# Fitting a minibinder to a Pneumocystis PRELI/MSF1 protein

The surface this binder covers combines a largely hydrophobic helical patch, an exposed stretch of strand and nearby loops. It belongs to a PRELI/MSF1 domain-containing protein from Pneumocystis. None of these binders has been made or assayed, so all structures and outcomes are predictions.

Target sequence: MVKFYKSSYYYEYSWPIVTLAWFLRYPNPYSKHVVSVDVVDRYVDNQGCLRTTRLILKDGKLPKWGAKLFKISQSYILEDSIVNLESNEMHTFIRNLDHTKVMKVVENQTYSVSHNNSCQTFVNVTAQIKSSFGWGFTNKIEKFGVIKFSKNLINSRAGMTHVLKVLRDNGWAKHNNMFV

Starting minibinder, 67 residues: NKDVSAADLLLYLSYPDDLDEESRIRLAKVLSRKIKEGNISEKAIDKLAKDPSPEVRELIEIAKANR

The two are predicted to dock like this:
Amino acid sequence: MVKFYKSSYYYEYSWPIVTLAWFLRYPNPYSKHVVSVDVVDRYVDNQGCLRTTRLILKDGKLPKWGAKLFKISQSYILEDSIVNLESNEMHTFIRNLDHTKVMKVVENQTYSVSHNNSCQTFVNVTAQIKSSFGWGFTNKIEKFGVIKFSKNLINSRAGMTHVLKVLRDNGWAKHNNMFV
Amino acid sequence: NKDVSAADLLLYLSYPDDLDEESRIRLAKVLSRKIKEGNISEKAIDKLAKDPSPEVRELIEIAKANR
């Protein structure tokens, strides 16, 4: 009683700028449901990787039949990331903290330099969607969760593309000067 | 076509306000290699060279000397 999702795709931008865009992706026109994003922990581990934990508050909406049943309006999301400069890889691990009996979504992504082109970034996405609600609703909720996750991924990619275009058009040099 | 280096990205995301001294020392060890390779901006090197940690400053000065 678990549904799985897998997808892979490319951004036509180098790994460093995609990684920057990922951290800066909120807000964007495709993320209006994101209410707040807070860095709650950040450190460099003994392998030299940057580790970041962010707490995200999202407005959650269910289809009409689910909204009446579950009374869900907002959800906290925990986002962990690992940035490895030696391998030029970012690993992300994102999961909801609220409403986990209704639906638990665990998402993993990897961002790496494309083997085909060093100016491309390869993204691999996996997710697990599980409901512990029971009694005939579990399969319906999990199927809805997979569809919702797939739709959210399309919006996330559109948001990333928007941010990447902003960074390209305004020049990374403008942002780099912020390091003064 | 001006790309951002991975080292400059990491500094932008985290330095100096988000990291404790142990993390900054670990970061300086990683970035020492990037300094020797020429894969980091001079502005970033100058910022690291002024770190409040003596251990960070020593790592950076050694890396600069070995460029």

Each candidate is built from and compared with the baseline, the best design so far.

## 1. K34L

What happens with K34L, in the binder's second helix? Predicted affinity decreases sharply. Lysine only grazes target Leu85, and leucine finds no lasting partner, so the contacts do not explain a loss this large.

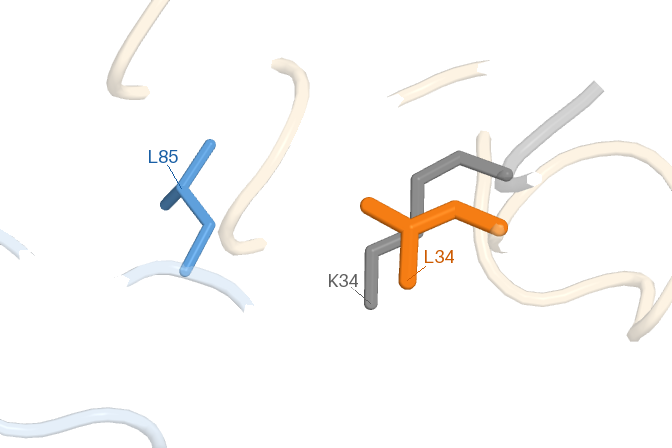
K34L near target Leu85, with the old side chain gray, the new one orange and target residues blue. In every panel, a dashed line is a polar contact in that particular model; the text counts only contacts that most of the models share.

## 2. V4L and L10M

How does the binder fare with V4L in its opening loop and L10M in its first helix? Predicted affinity increases, making this the baseline. Leu4 keeps valine's contacts with target Pro16, Ile17 and Trp172 and adds Leu20. Met10 retains target Leu50 and Leu85 and adds Val83. Longer hydrophobic side chains may fill this surface better, though either substitution could be responsible.

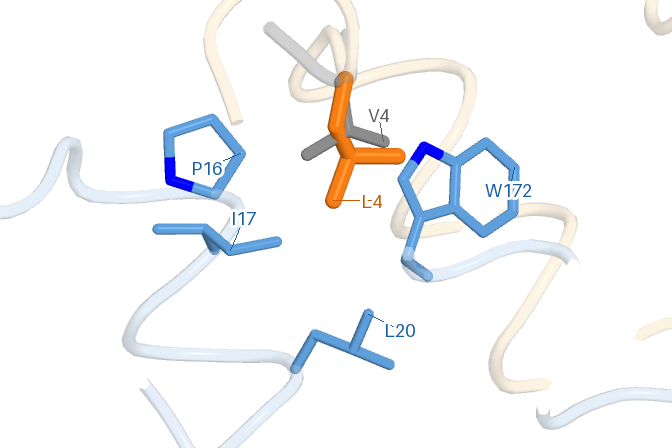
V4L with target Pro16, Ile17, Leu20 and Trp172.

## 3. L4S, M10L and D18T

What if L4S and M10L accompany D18T, in the loop after the first helix? The combination decreases predicted affinity. Ser4 trades hydrophobic packing for a hydrogen bond to target Trp172, and uncharged Thr18 loses the salt bridge to target Arg42. Leu10 keeps methionine's partners, so the other two substitutions seem likelier causes.

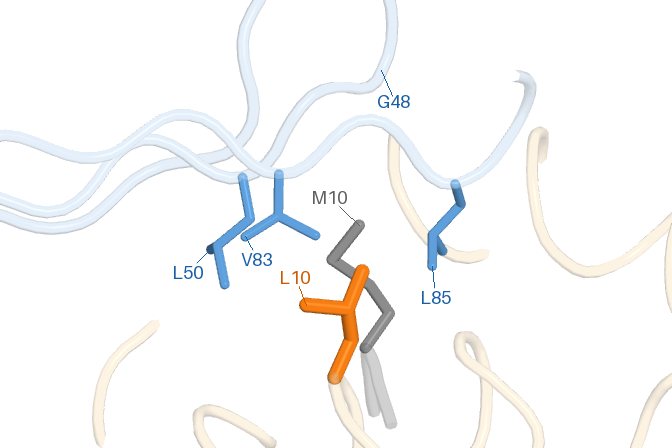
M10L with target Gly48, Leu50, Val83 and Leu85.

## 4. S23K

What does S23K do in the second helix? It brings a large decrease in predicted affinity. Serine nestles against target Tyr43 and Val44, hydrogen bonding to the latter's backbone. A long lysine may not fit there, but this candidate cannot be placed reliably on the target.

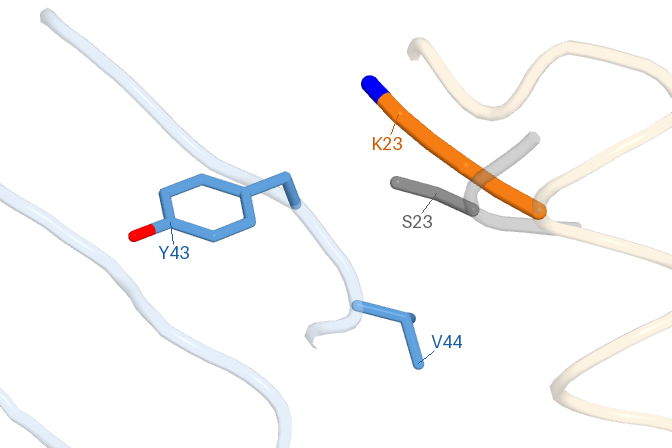
S23K with target Tyr43 and Val44.

## 5. A6I, L11F and R26Q

What comes of A6I and L11F in the first helix, plus R26Q in the second? Predicted affinity falls steeply. Ile6 adds target Pro16 and Leu85 to alanine's contact with Trp15, while Phe11 loses a faint touch on target Met178. Gln26 gives up arginine's packing against target Asp45 and its hydrogen bond to the Val44 backbone. That bond may matter, but the effects cannot be separated.

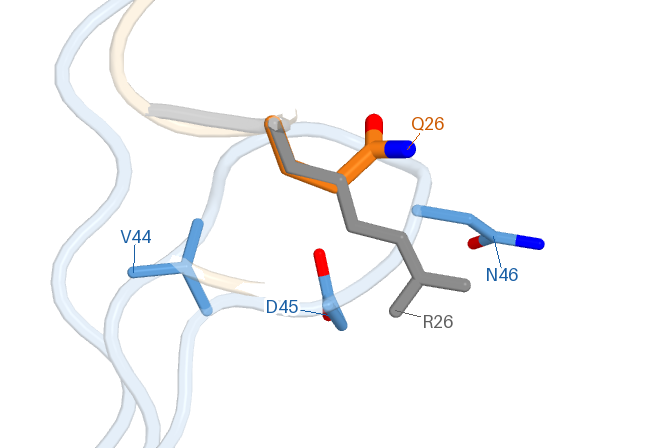
R26Q with target Val44, Asp45 and Asn46.

## 6. L11H

And L11H on its own? Predicted affinity decreases. Leucine merely brushes target Met178, and the more polar histidine holds no contact. Binder Lys2 even gains a backbone hydrogen bond to target Trp172, so the interface offers little explanation.

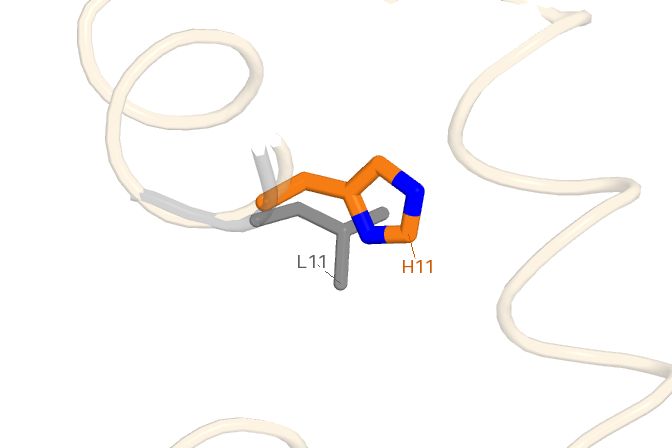
L11H, with no target residue near enough to draw.

## 7. L19N

How does the connecting loop respond to L19N? There is a large drop in predicted affinity. Leucine lies across target Arg42, Tyr43 and Val44, whereas asparagine scarcely reaches Arg42. Binder Ser23 also stops packing against target Val44. A polar amide seems a poor replacement for hydrophobic cover on this strand.

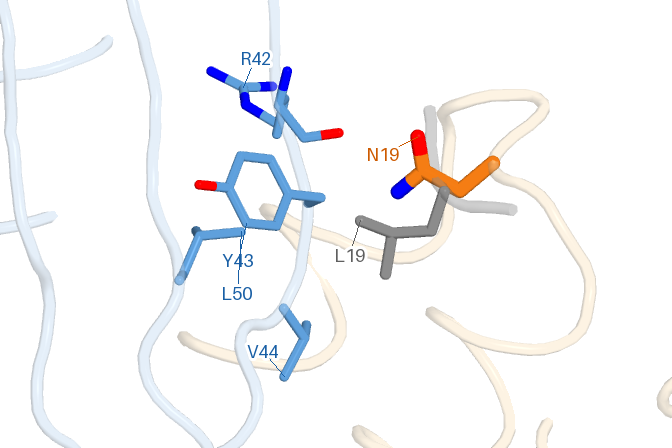
L19N with target Arg42, Tyr43, Val44 and Leu50.

## 8. L9A, D20S and K43E

What follows from L9A in the first helix, D20S in the loop and K43E in the third helix? Together they increase predicted affinity and enter the baseline. Ala9 keeps only target Pro16, releasing Trp15, Thr19 and Leu20, while neither Ser20 nor Glu43 has a stable partner. Binder Ala6 now reaches target Pro16, and binder Leu13 reaches target Leu20. The helix may settle differently, but no single substitution can be credited.

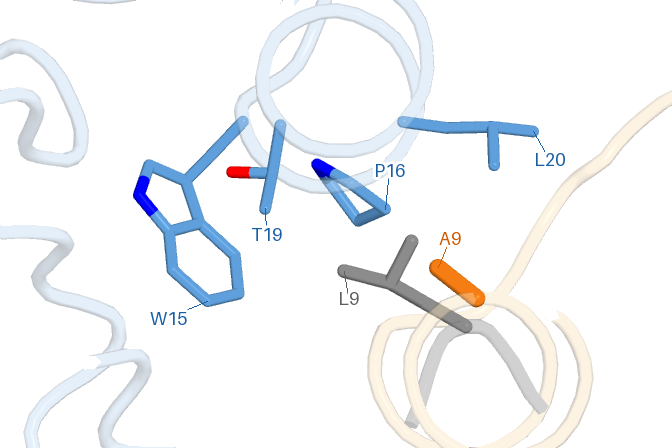
L9A with target Trp15, Pro16, Thr19 and Leu20.

## 9. A9R and L19F

Where do A9R and L19F lead? Predicted affinity decreases greatly, and no dependable binding arrangement emerges. Ala9 faces target Pro16 in the baseline, and Leu19 rests on target Arg42 and Tyr43. A charge in the hydrophobic patch or a bulky ring against the strand could be to blame.

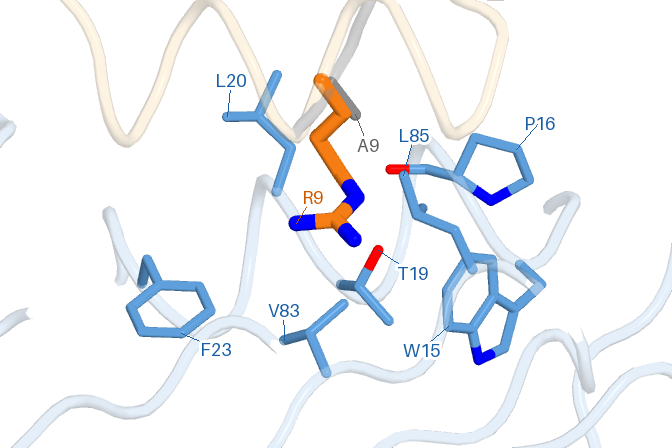
A9R with target residues including Trp15, Pro16, Thr19 and Leu20.

## 10. L13G

What is the effect of L13G in the first helix? Predicted affinity drops sharply. Leucine packs against target Leu20, Phe23 and Leu50, and its backbone hydrogen bonds to target Arg42. Glycine leaves only glancing contacts, probably emptying a hydrophobic site and perhaps loosening the helix.

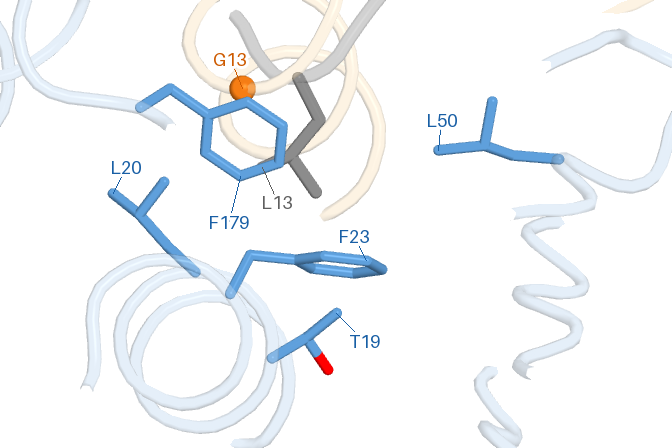
L13G with target residues including Leu20, Phe23 and Leu50.

## 11. S23T

How does S23T compare? The decrease in predicted affinity is large, and the binder's placement becomes uncertain. Threonine still offers a hydroxyl for the target Val44 backbone, but adds a methyl group. Together with the lysine result, this suggests little spare room beside target Tyr43 and Val44.

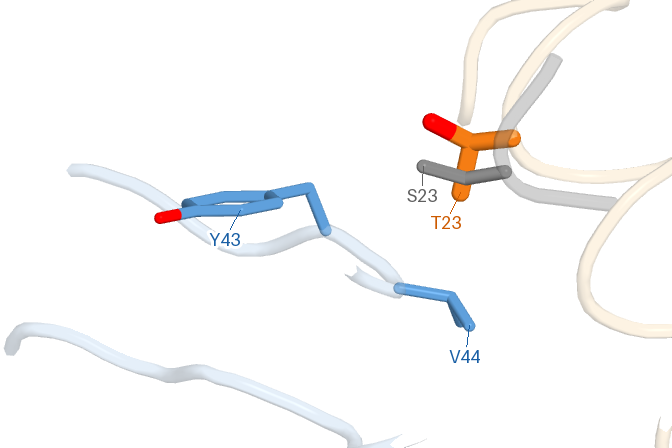
S23T with target Tyr43 and Val44.

## 12. A6M

What does A6M bring? Predicted affinity falls far below the baseline. Methionine keeps target Trp15 and Pro16 and adds Thr19 and Leu85, but binder Ala9 loses its contact with Pro16. The extra bulk may prop the helix away, so added contacts need not mean a better fit.

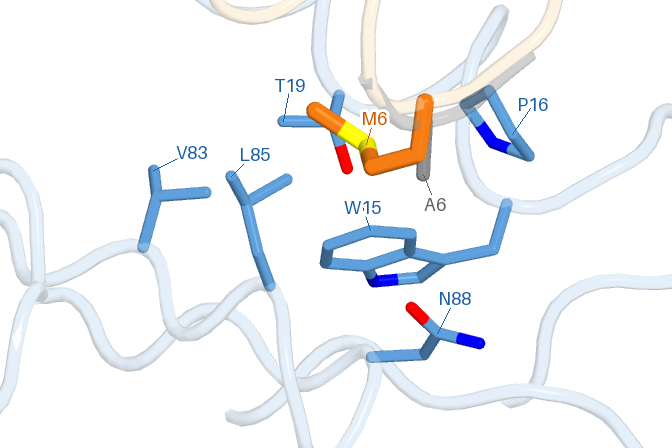
A6M with target residues including Trp15, Pro16, Thr19 and Leu85.

## 13. L13M, L31F and R33T

What if L13M joins L31F and R33T, both in the second helix? This candidate decreases predicted affinity substantially. Met13 exchanges target Leu50 for Thr19, Phe31 packs more fully against target Leu85, and Thr33 loses a marginal contact with target Glu86. These modest shifts reveal no clear cause.

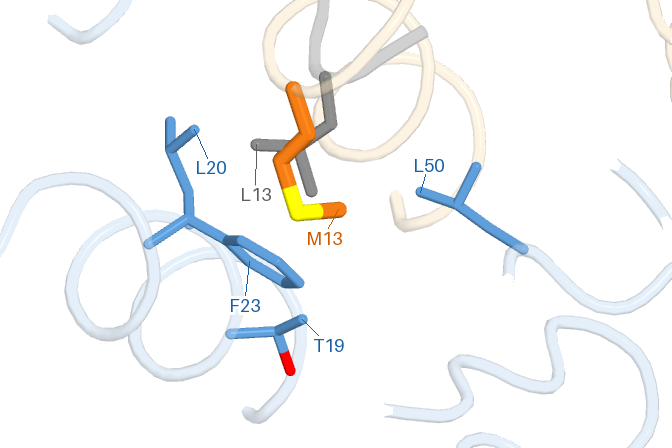
L13M with target Thr19, Leu20, Phe23 and Leu50.

## 14. A6G and A44M

How does A6G fare alongside A44M in the third helix? Predicted affinity increases, and both carry forward. Gly6 only skims alanine's partners, target Trp15 and Pro16, and position 44 has no steady contact before or after. Binder Ser14, Asp18 and Leu19 gain packing on target Leu50, Arg42 and Val44, respectively. Less bulk at position 6 may allow closer seating, although Met44 could also contribute.

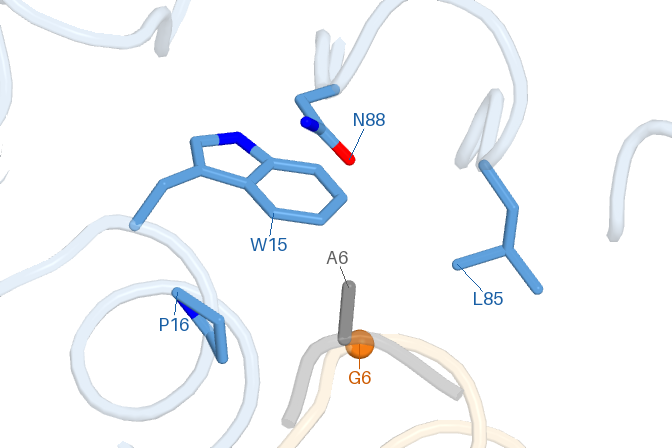
A6G with target Trp15, Pro16, Leu85 and Asn88.

## 15. L27W

What happens with L27W in the second helix? An increase in predicted affinity makes this the baseline. Leucine hardly reaches target Val44, whereas tryptophan spans Val44, Leu50 and Leu85, apparently filling a hydrophobic gap. Packing shifts elsewhere too: binder Met10 leaves target Leu85 and gains Thr19 and Phe23.

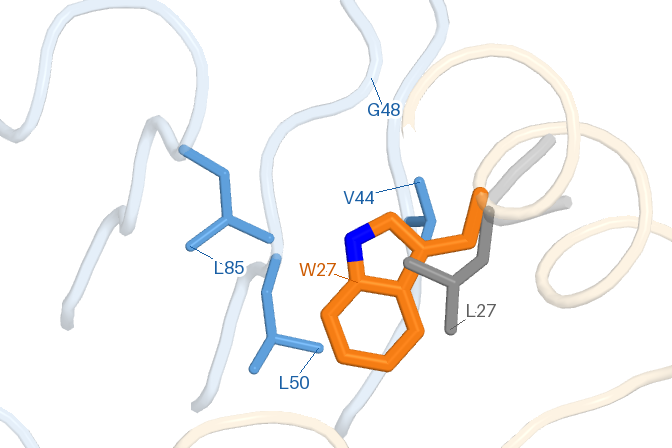
L27W with target Val44, Gly48, Leu50 and Leu85.

## 16. R26F

What about R26F? Predicted affinity decreases steeply. Arginine lies along target Val44, Asp45 and Asn46, donating a hydrogen bond to the Val44 backbone that a phenyl ring cannot supply. The binder adopts a different pose, with Phe26 against target Trp172 and Asn176, suggesting that arginine helps set its orientation.

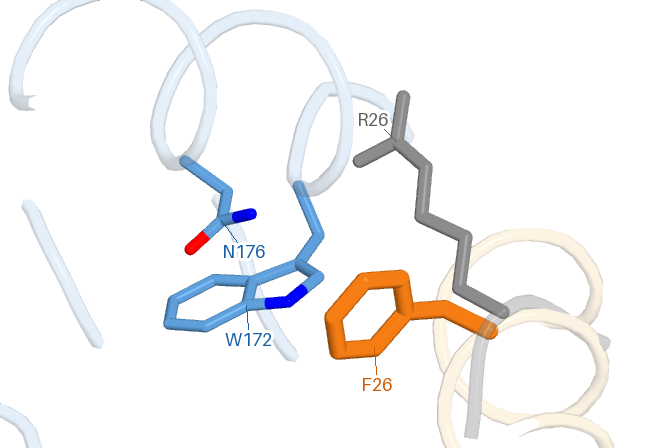
R26F with target Trp172 and Asn176, the old binder overlaid on the new pose.

## 17. L13T and W27M

What results from pairing L13T with W27M? The pair decreases predicted affinity. Thr13 keeps target Phe23 and makes a backbone hydrogen bond to Arg42, but loses packing on Arg42 and Val180. Met27 retains only target Val44. Reduced hydrophobic coverage at either position could explain the decline.

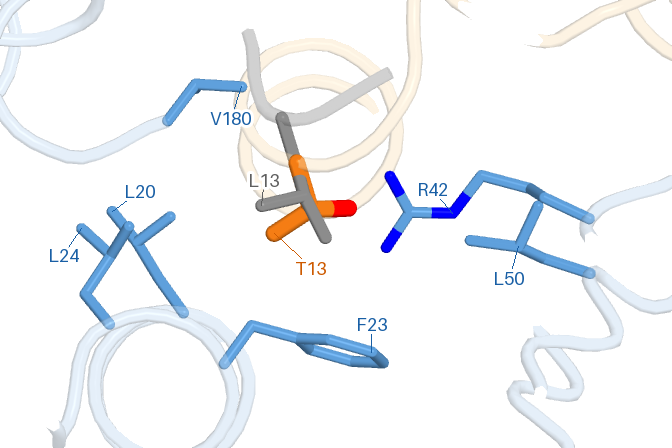
L13T with target residues including Phe23, Arg42 and Val180.

## What this target wants

Candidate 15 is the best overall, with predicted affinity far above the start. It carries V4L, A6G, L9A, L10M, D20S, L27W, K43E and A44M.

Final sequence: NKDLSGADAMLYLSYPDDLSEESRIRWAKVLSRKIKEGNISEEMIDKLAKDPSPEVRELIEIAKANR

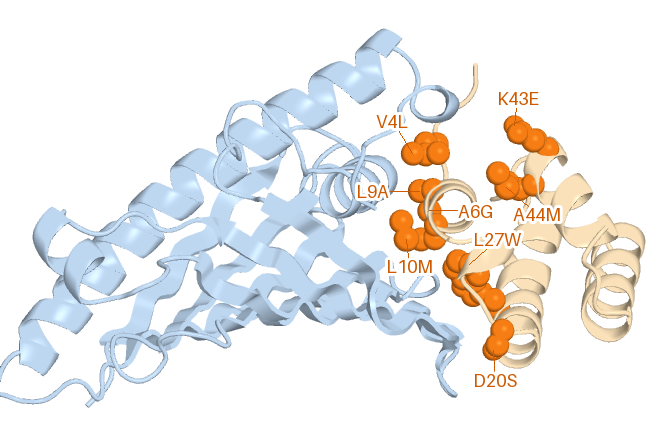
The final complex, with the target pale blue, the binder pale orange and substituted side chains as orange spheres.

The predictions favor hydrophobic side chains over the target's helical patch: binder Leu4 against target Pro16, Ile17 and Trp172, and binder Met10 and Leu13 around target Phe23. They also favor a broad aromatic at position 27, spanning target Val44, Leu50 and Leu85.

Along the target strand, the preferred design keeps hydrophobic Leu19, with small Ser23 and long Arg26 both hydrogen bonding to the target Val44 backbone. Salt bridges join binder Asp18 to target Arg42 and binder Arg33 to target Glu86, though neither is tested alone. Binder Lys34 hydrogen bonds to the target Leu85 backbone.

The predictions lean toward small residues at binder position 6 and, less certainly, 9. They argue against enlarging Ser23, stripping Leu13 of its side chain, making Leu19 polar, or trading Arg26 or Lys34 for a hydrophobic residue.